# Swapping side chains on a minibinder for an Rrf2 family regulator

The target is a bacterial transcriptional regulator of the Rrf2 family, and the binder is a 71-residue helical miniprotein.

Target sequence: MQVSHKTDYSFKIILYLSGFYPEGTAQIKQIADSQDIPKKFLEQILLLLKKGGFVSSKQGPRGGYFLTKAPAEISVGDVVRFVEGPIHPISCIAPGAEESCSFSSVCVFRDVWKDVETAISRVIDTLTFSDLLEREKKRRERFVIDYQI

Starting binder sequence: SQEELARQRKRVAEQLYEQFLDANRQMRRIRREAKESGDYAGGRRRVEAVKATYRAQEQAAMARIAELKAQ

The two are predicted to dock like this:
């Protein structure tokens, strides 16, 4: 499994908009400049995130993009599964794939990859964008402290 | 007051953090543009200019913080 550019940019967009929640918006130019996302991808990704129910947009001079859910309600896993689909480190553990492996009932390596999938899911399904905002806040605070001492 | 001076030092450090983030964004953009154009030597020169600008900003912030500590 590899995190695509689409998924990486989706994380950046959602985290950026999380800072404006609940009342703020960000225009396409603000998002592109602040997150260093190529403009040709940004509109496609914003459309994708609208279809997934993560973001919406308003028209007008104060318009732009905004999150439709609180950052605390969006897990990293929600975004990964929406953009990439189900998480399977190897194909033989995908739903319905048991028939494609002649040794699936006795393969010890299948158990290893199931454990990897479980471990990934535990991390990404319990980590929210509210948690990520808090991590960013702590990084800023640490940086500031390092220069004051 | 000592409390006001501490707040001023904090604001200087916070501004430097924003400049740090901006420098990193600029370097990522420059590296992407260099890859797309094939001009890696030009890209390296532009990255070094961003680093030099940030070093100057850091030196100025450190000097300002030291000045505020001496008051």
């Amino acid at each position: 499994m590899q995190v695509s550019h689409k998924t990486d940019y989706s994380f950046k967009i959602i985290l950026y908009l999380s800072g404006f929640y609940p009342e703020g918006t960000a225009q396409i130019k603000q998002i592109a400049d602040s997150q260093d996302i190529p403009k040709k991808f940004l509109e496609q990704i914003l459309l994708l995130l609208k279809k997934g129910g993560f973001v919406s947009s308003k028209q007008g001079p104060r318009g732009g993009y905004f999150l439709t859910k609180a950052p605390a309600e969006i897990s990293v896993g929600d975004v990964v599964r929406f953009v990439e689909g189900p998480i399977h480190p190897i194909s033989c553990i995908a739903p319905g794939a048991e028939e494609s492996c002649s040794f699936s009932s006795v393969c010890v390596f299948r158990d290893v990859w199931k454990d990897v999938e479980t471990a990934i899911s535990r991390v990404i399904d319990t980590l929210t964008f509210s948690d990520l905002l808090e991590r960013e806040k702590k990084r800023r605070e640490r940086f500031v402290i390092d220069y004051q001492i | 007051s000592q409390e006001e001076l501490a707040r001023q030092r904090k604001r200087v450090a916070e501004q430097l953090y924003e400049q740090f983030l901006d420098a990193n964004r600029q370097m990522r953009r420059i590296r992407r543009e260099a890859k797309e154009s094939g001009d890696y030597a030009g890209g390296r020169r532009r990255v070094e200019a961003v680093k030099a600008t940030y070093r100057a900003q850091e030196q100025a912030a450190m000097a300002r913080i030291a000045e505020l500590k001496a008051q």

The site has two parts. One lies toward the target's N-terminus, where the helix carrying His5, Asp8, Tyr9 and Lys12 neighbours the stretch from Ser34 to Phe41. The other is the C-terminal helix and tail, from Glu136 to Ile149. At the start, the binder's first helix reached both parts, while its second lay against the target's Tyr147 and the chain end.

All structures and outcomes here come from computer prediction, and none was measured in an experiment. Each design was compared with the current lead, meaning the best sequence up to that point.

## R25A

Replacing the binder's Arg25 with alanine gave a predicted loss. In the first helix, the arginine had rested against the target's Ser34. With only a methyl group there, the binder could no longer be placed with confidence. A long side chain may be needed to reach this part of the target, though an uncertain structure says little about the cause. The starting sequence remained the current lead.

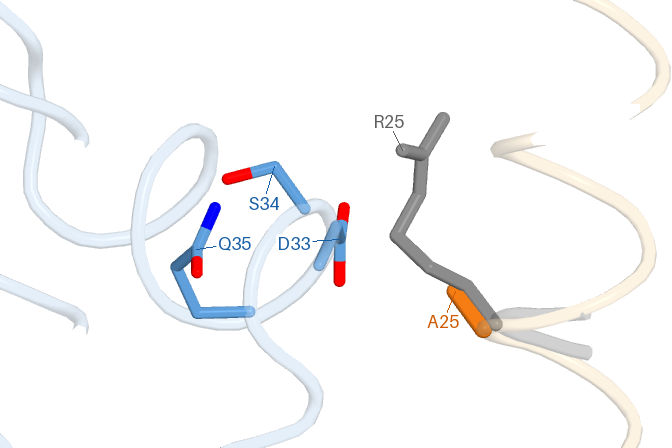
R25A near the target's Asp33, Ser34 and Gln35, with the old side chain in gray, the new one in orange and target residues in blue. The close-ups each come from a single predicted structure, whose polar contacts are dashed; the text goes by what most predictions agree on, which may be fewer bonds.

## R32F

Phenylalanine in place of Arg32, further along the first helix, was predicted to strengthen binding greatly. The arginine had formed a salt bridge with the target's Asp36, hydrogen bonded to that residue's backbone and touched Pro38. The phenylalanine gave up the polar contacts and settled among the target's His5, Tyr9, Pro38 and Phe41. These ring-shaped side chains probably suit a flat, nonpolar partner better than a charged one.

The neighbours shifted too. The binder's Arg25 now met the target's Gln35 and its Arg28 reached Tyr9 and Lys12, while its Arg29 lost a hydrogen bond to the Asp36 backbone. R32F was carried forward.

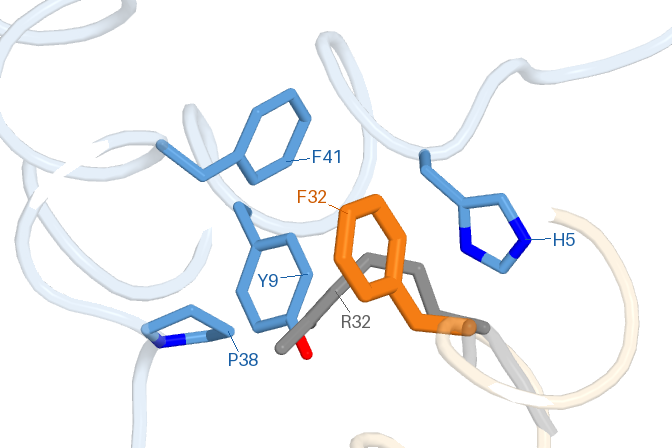
R32F among the target's His5, Tyr9, Pro38 and Phe41, with the old binder overlaid on the new pose.

## K69H

Predicted affinity was about the same with histidine in place of Lys69. Near the end of the binder's second helix, the lysine had hydrogen bonded to the backbone of the target's Gln148 and Ile149. Histidine kept only the bond to Gln148, and the binder's Ile65 picked up a contact with that same residue. Bonds to a chain end, which is often mobile, may be worth little. The swap was not kept.

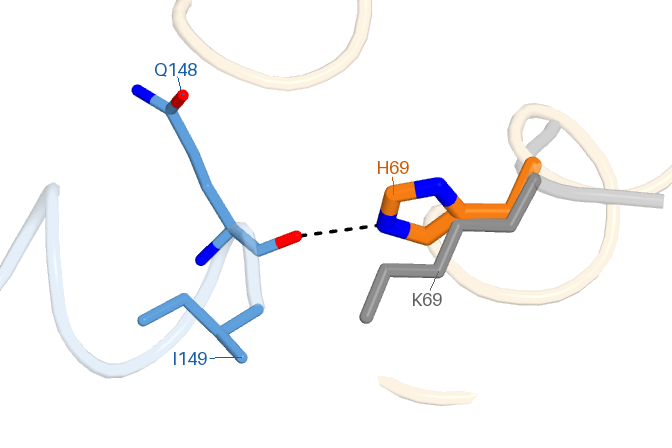
K69H beside the target's Gln148 and Ile149.

## Y17W

Changing Tyr17 to tryptophan produced a predicted gain. From the binder's first helix, the tyrosine had lain against the target's Arg139, Arg140 and Phe143 and hydrogen bonded to Glu136. Tryptophan kept the packing without that bond. Its broader ring plausibly makes a better surface for the arginines and the phenylalanine.

The salt bridge to the target's Arg140 also passed from the binder's Glu18 to its Glu14, which may have contributed. Trp17 joined Phe32 in the current lead.

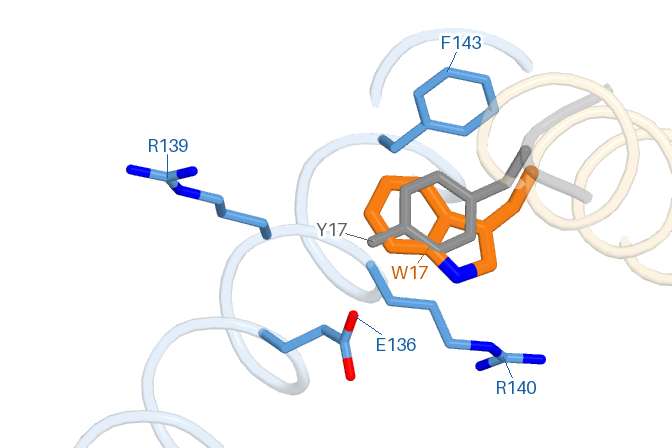
Y17W with the target's Glu136, Arg139, Arg140 and Phe143.

## L16K/F32M

Together, L16K and F32M were expected to hurt badly. The binder's Leu16 had packed against the target's Phe143 and Tyr147, and its Phe32 had occupied the cluster around Tyr9 and Phe41. The double variant had no reliable predicted placement.

Lysine brings a charge to an aromatic surface, and methionine, although nonpolar, lacks a rigid, flat face. Both parts of the site were disturbed at once, so the blame cannot be divided. Neither swap was retained.

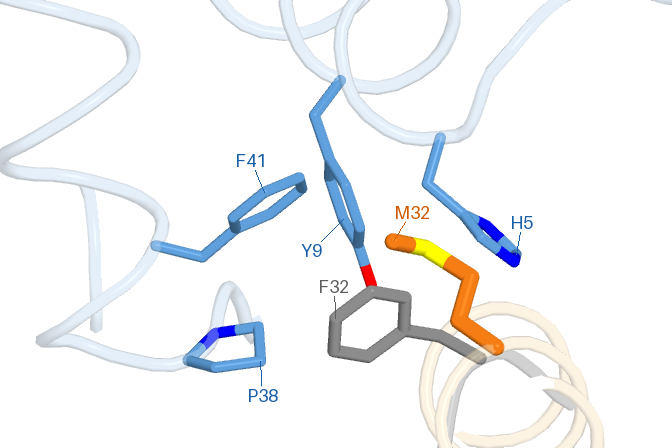
F32M with the target's His5, Tyr9, Pro38 and Phe41, the variant overlaid on the earlier design's pose.

## E14Y

Tyrosine at the binder's position 14 lowered predicted affinity. Glu14, in the first helix, had touched the target's Arg140 and Val144 and formed a salt bridge with the arginine. Tyrosine touched the same residues but had no negative charge to offer. The lost pairing is the likeliest explanation, and the glutamate stayed.

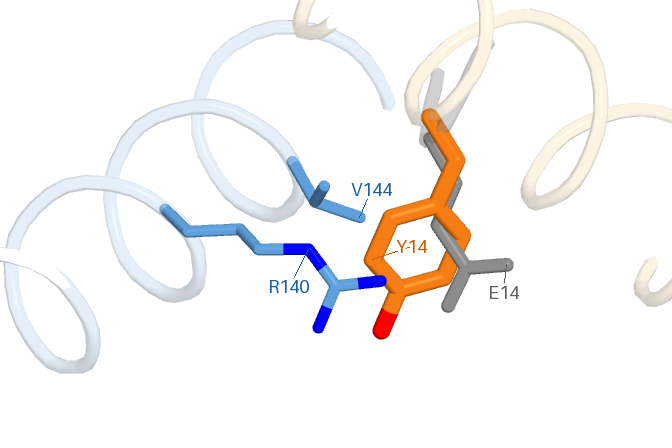
E14Y next to the target's Arg140 and Val144.

## R28S

Shortening Arg28 to serine left predicted binding essentially unchanged. This first-helix arginine had a mixed setting: it formed a salt bridge with the target's Asp8 and packed against Tyr9 and Lys12, but its positive charge sat close to the lysine's. Serine made just a hydrogen bond to Lys12. Relief from repulsion may have offset the lost contacts. The current lead stood.

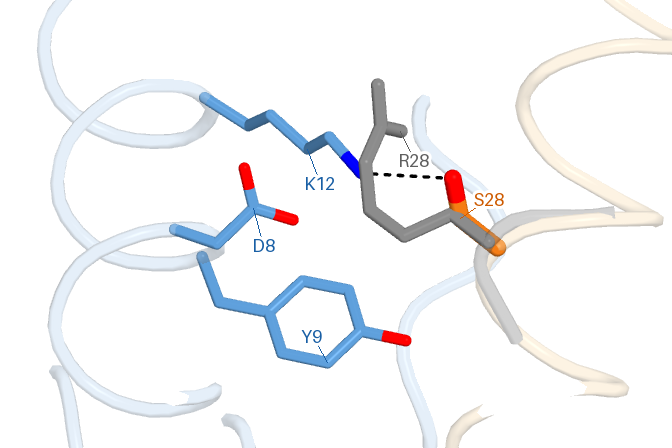
R28S facing the target's Asp8, Tyr9 and Lys12.

## A6K/Y54D

The pair A6K/Y54D was predicted to impair binding. Position 6, early in the binder's first helix, only grazed the target's Gln148 as either alanine or lysine. Tyr54, in the second helix, had lightly brushed the target's Phe143 and Tyr147, and aspartate made no consistent contact.

Elsewhere, the binder's Phe20 came away from Phe143, and its Lys69 lost a hydrogen bond to Gln148 while gaining packing against Ile149. Tyr54 might support the binder's own nonpolar face, but neither swap was tested alone. Both were dropped.

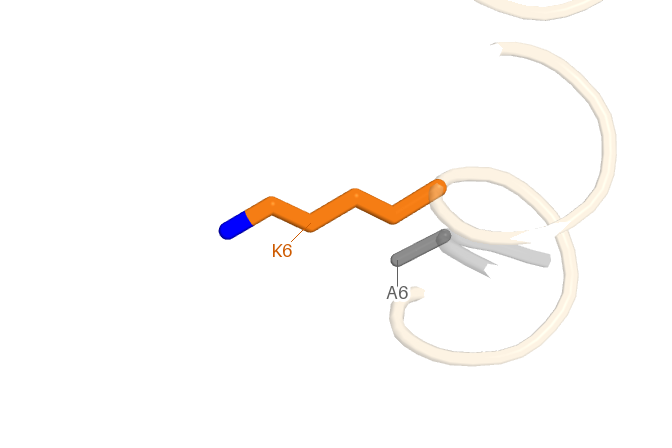
A6K, with no target residue near enough to be drawn.

## Q26R/R28Y

Predicted affinity was higher with Q26R and R28Y, both in the binder's first helix. Gln26 had hardly reached the target's Asp36, whereas arginine formed a salt bridge with it. Tyr28 gave up the old arginine's salt bridge to the target's Asp8, but hydrogen bonded to His5 and Asp8 and packed against both, as well as Tyr9 and Lys12. The binder's Arg25 lost its packing against the target's Ser34.

Tyrosine offers a ring and a hydroxyl without placing a positive charge beside Lys12, which seems a good match for this mixed surface. The new salt bridge could matter as well, so the credit belongs to the pair. Both entered the current lead.

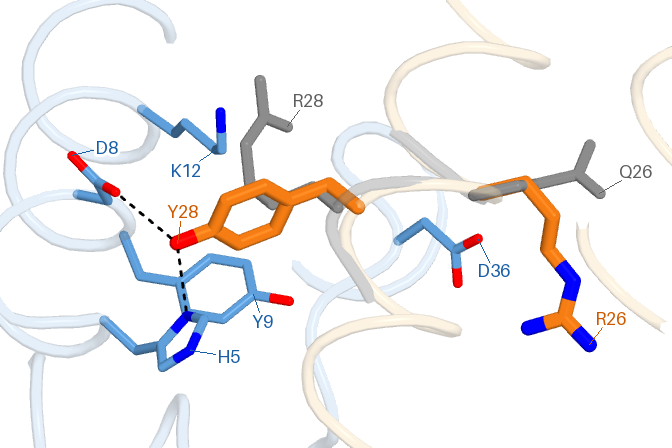
R28Y and Q26R with the target's His5, Asp8, Tyr9, Lys12 and Asp36.

## F32Q/E58D

A large predicted loss followed F32Q/E58D. The binder's Phe32 had sat among the target's His5, Tyr9, Pro38 and Phe41, while Glu58, in its second helix, had packed against and hydrogen bonded to the target's Tyr147. After the swaps, the complex could not be modelled with confidence.

Glutamine is a polar substitute for a nonpolar ring, and aspartate has less reach than glutamate. Either could have been costly, and the pair was discarded.

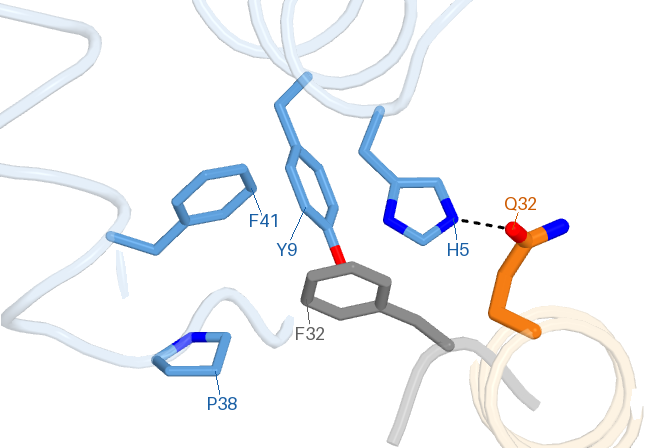
F32Q with the target's His5, Tyr9, Pro38 and Phe41.

## K10W/M62R

Combining K10W with M62R was predicted to weaken binding. In the binder's first helix, Lys10 had touched the target's Gln148, and tryptophan extended that contact to Val144. In the second helix, arginine lay against the target's Tyr147 much as Met62 had.

The local contacts do not explain the result. Farther away, the binder's Arg26 lost its salt bridge to the target's Asp36, perhaps reflecting a small shift in the pose. The current lead was unchanged.

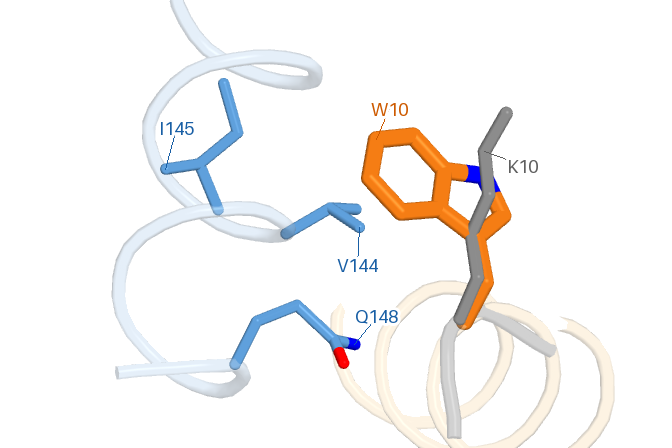
K10W near the target's Val144, Ile145 and Gln148.

## W17E

Glutamate in place of the binder's Trp17 sharply lowered predicted affinity. It formed a salt bridge with the target's Arg140 and still touched Phe143, but no longer reached Arg139. The binder's Glu14 lost both its packing and its salt bridge with Arg140, and its Arg26 lost the bridge to Asp36.

In effect, Arg140 exchanged one acidic partner for another while a large ring disappeared. The order at position 17, tryptophan over tyrosine and glutamate well below tryptophan, suggests that broad packing matters more here than complementary charge. Trp17 was retained.

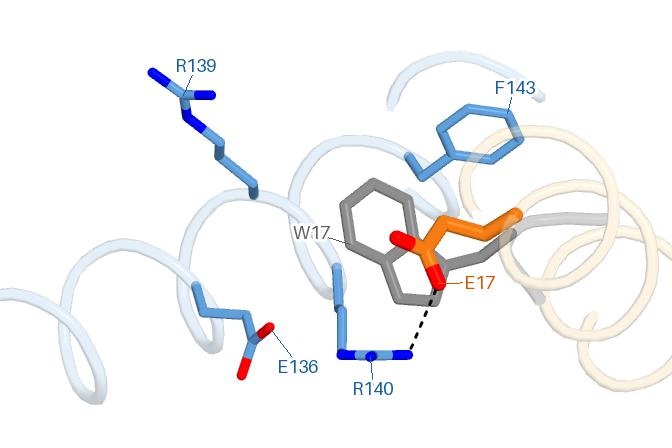
W17E with the target's Glu136, Arg139, Arg140 and Phe143.

## R25V

Swapping Arg25 for valine was expected to hurt. In the current lead, this arginine hydrogen bonded to the backbone of the target's Ser34 and packed against Gln35. Valine touched Gln35 and Asp36 but could not make the hydrogen bond, and the binder's Phe32 slipped away from the target's Tyr9.

Together with the alanine result, this suggests that the position favors a long, polar side chain over a short, nonpolar one. The arginine stayed.

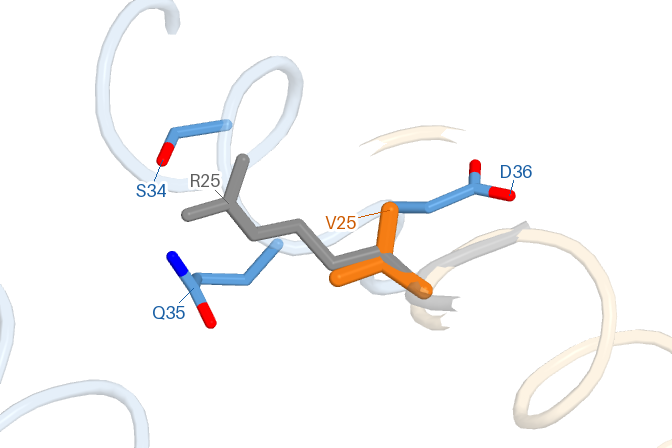
R25V beside the target's Ser34, Gln35 and Asp36.

## K69A

Alanine at the binder's position 69 made no appreciable difference to predicted affinity. The lysine's hydrogen bonds to the backbone of the target's Gln148 and Ile149 disappeared, and alanine made no stable contact in their place. As the histidine had hinted, these bonds appear to contribute little. The current lead kept its lysine.

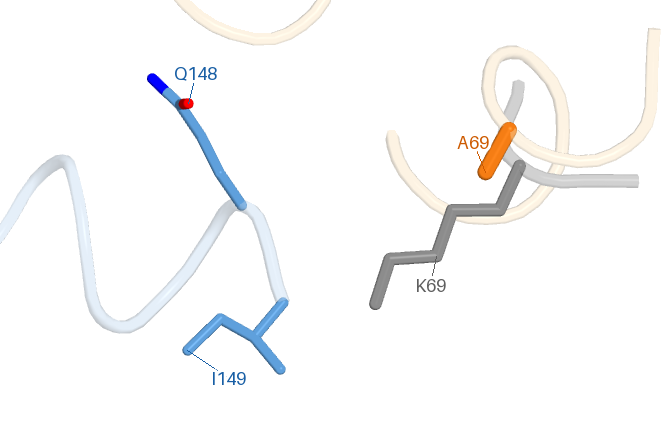
K69A near the target's Gln148 and Ile149.

## E14K/F32Y

E14K with F32Y was predicted to impair binding severely. The binder's Lys14 lost the glutamate's salt bridge and packing with the target's Arg140, and only skimmed Val144. Its Tyr32 touched His5 alone, leaving the target's Tyr9, Pro38 and Phe41. The bridge from the binder's Arg26 to Asp36 also vanished.

The reversed charge is probably repelled by Arg140, and the cluster around Phe41 may have no room for an added hydroxyl. Their separate costs are unknown, and neither was carried forward.

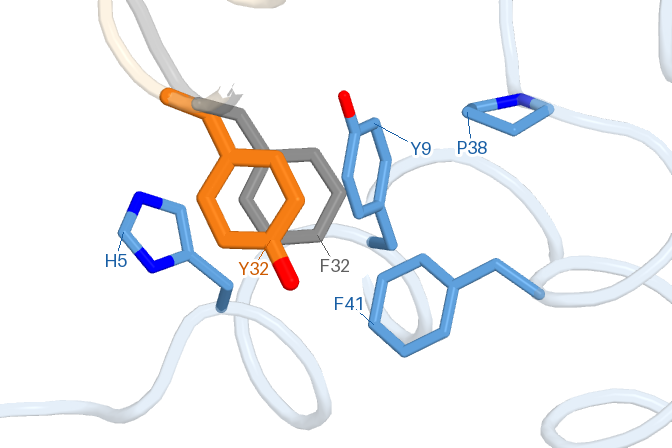
F32Y with the target's His5, Tyr9, Pro38 and Phe41.

## K10H/R29H

Histidines at the binder's positions 10 and 29 brought a large predicted loss. His10 kept the lysine's contact with the target's Gln148 and added Val144, while the binder's Glu14 lost touch with that valine. Arg29 had packed against the target's Asp36 and Pro38 and formed a salt bridge with the aspartate. His29 retained only Pro38.

Histidine is shorter than arginine and usually uncharged, so the broken link to Asp36 is a plausible cause, although K10H may share responsibility. The pair was set aside.

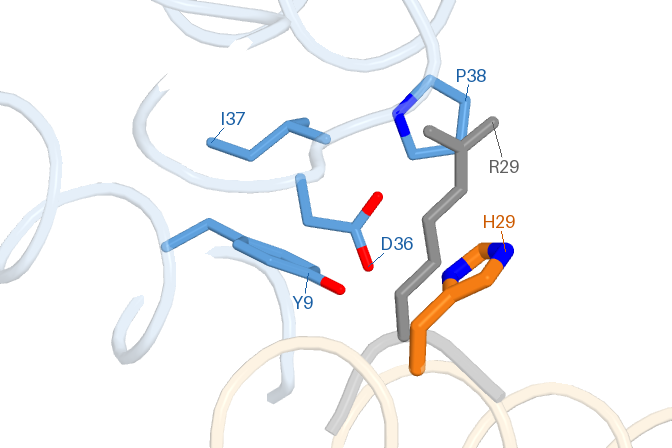
R29H with the target's Tyr9, Asp36, Ile37 and Pro38.

## E58K/M62A

Predicted affinity fell with E58K/M62A, both in the binder's second helix. Like the glutamate before it, Lys58 packed against and hydrogen bonded to the target's Tyr147. Ala62, however, lost the methionine's contact with that ring. The binder's Phe20 also left the target's Phe143, and its Lys69 lost the bond to Gln148.

Thinner packing around these aromatic residues could account for the loss, but the charge reversal cannot be ruled out. Neither swap was kept.

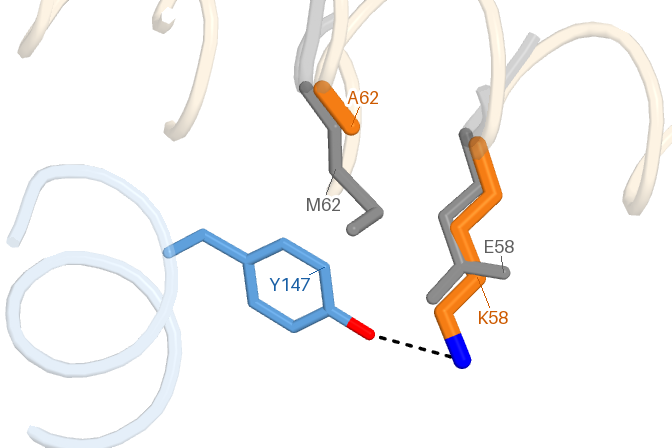
E58K and M62A around the target's Tyr147.

## The resulting binder

The best design overall carried Y17W/Q26R/R28Y/R32F. It was predicted to bind far more strongly than the starting sequence, and its interface was modelled with confidence.

Final binder sequence: SQEELARQRKRVAEQLWEQFLDANRRMYRIRFEAKESGDYAGGRRRVEAVKATYRAQEQAAMARIAELKAQ

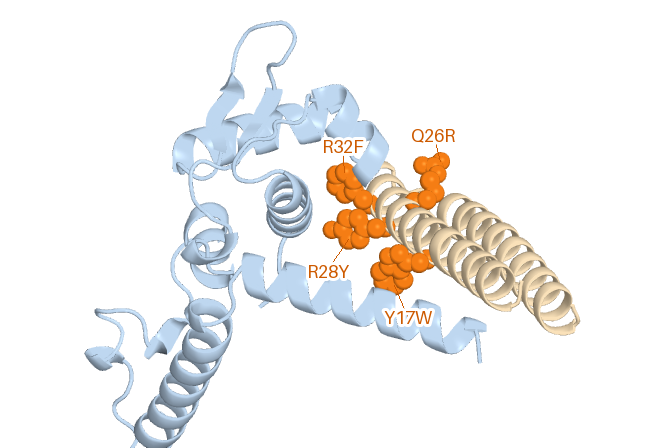
The final complex, with the target in pale blue, the binder in pale orange and the side chains that differ from the start as orange spheres.

## What this target wants

The predictions favor an aromatic anchor on each part of the site. Phenylalanine at binder position 32 fits among the target's His5, Tyr9, Pro38 and Phe41, and tryptophan at position 17 covers Arg139, Arg140 and Phe143. Methionine, glutamine and tyrosine at 32 all appeared in designs with large predicted losses, though always alongside another swap.

Around these anchors, the predictions favor well-placed polar side chains: the binder's Glu14 for the target's Arg140, Arg25 for the Ser34 backbone, and Arg26 and Arg29 for Asp36. The binder's Tyr28 suits the surface around the target's Asp8 and Lys12. The evidence for positions 26, 28 and 29 rests on paired swaps, as does the case for keeping the binder's Leu16, Tyr54, Glu58 and Met62 near the target's Phe143 and Tyr147. Position 69 appears tolerant.

The predictions argue against short, nonpolar side chains at binder position 25, against removing the negative charge at 14, and against trading an aromatic anchor for a salt bridge.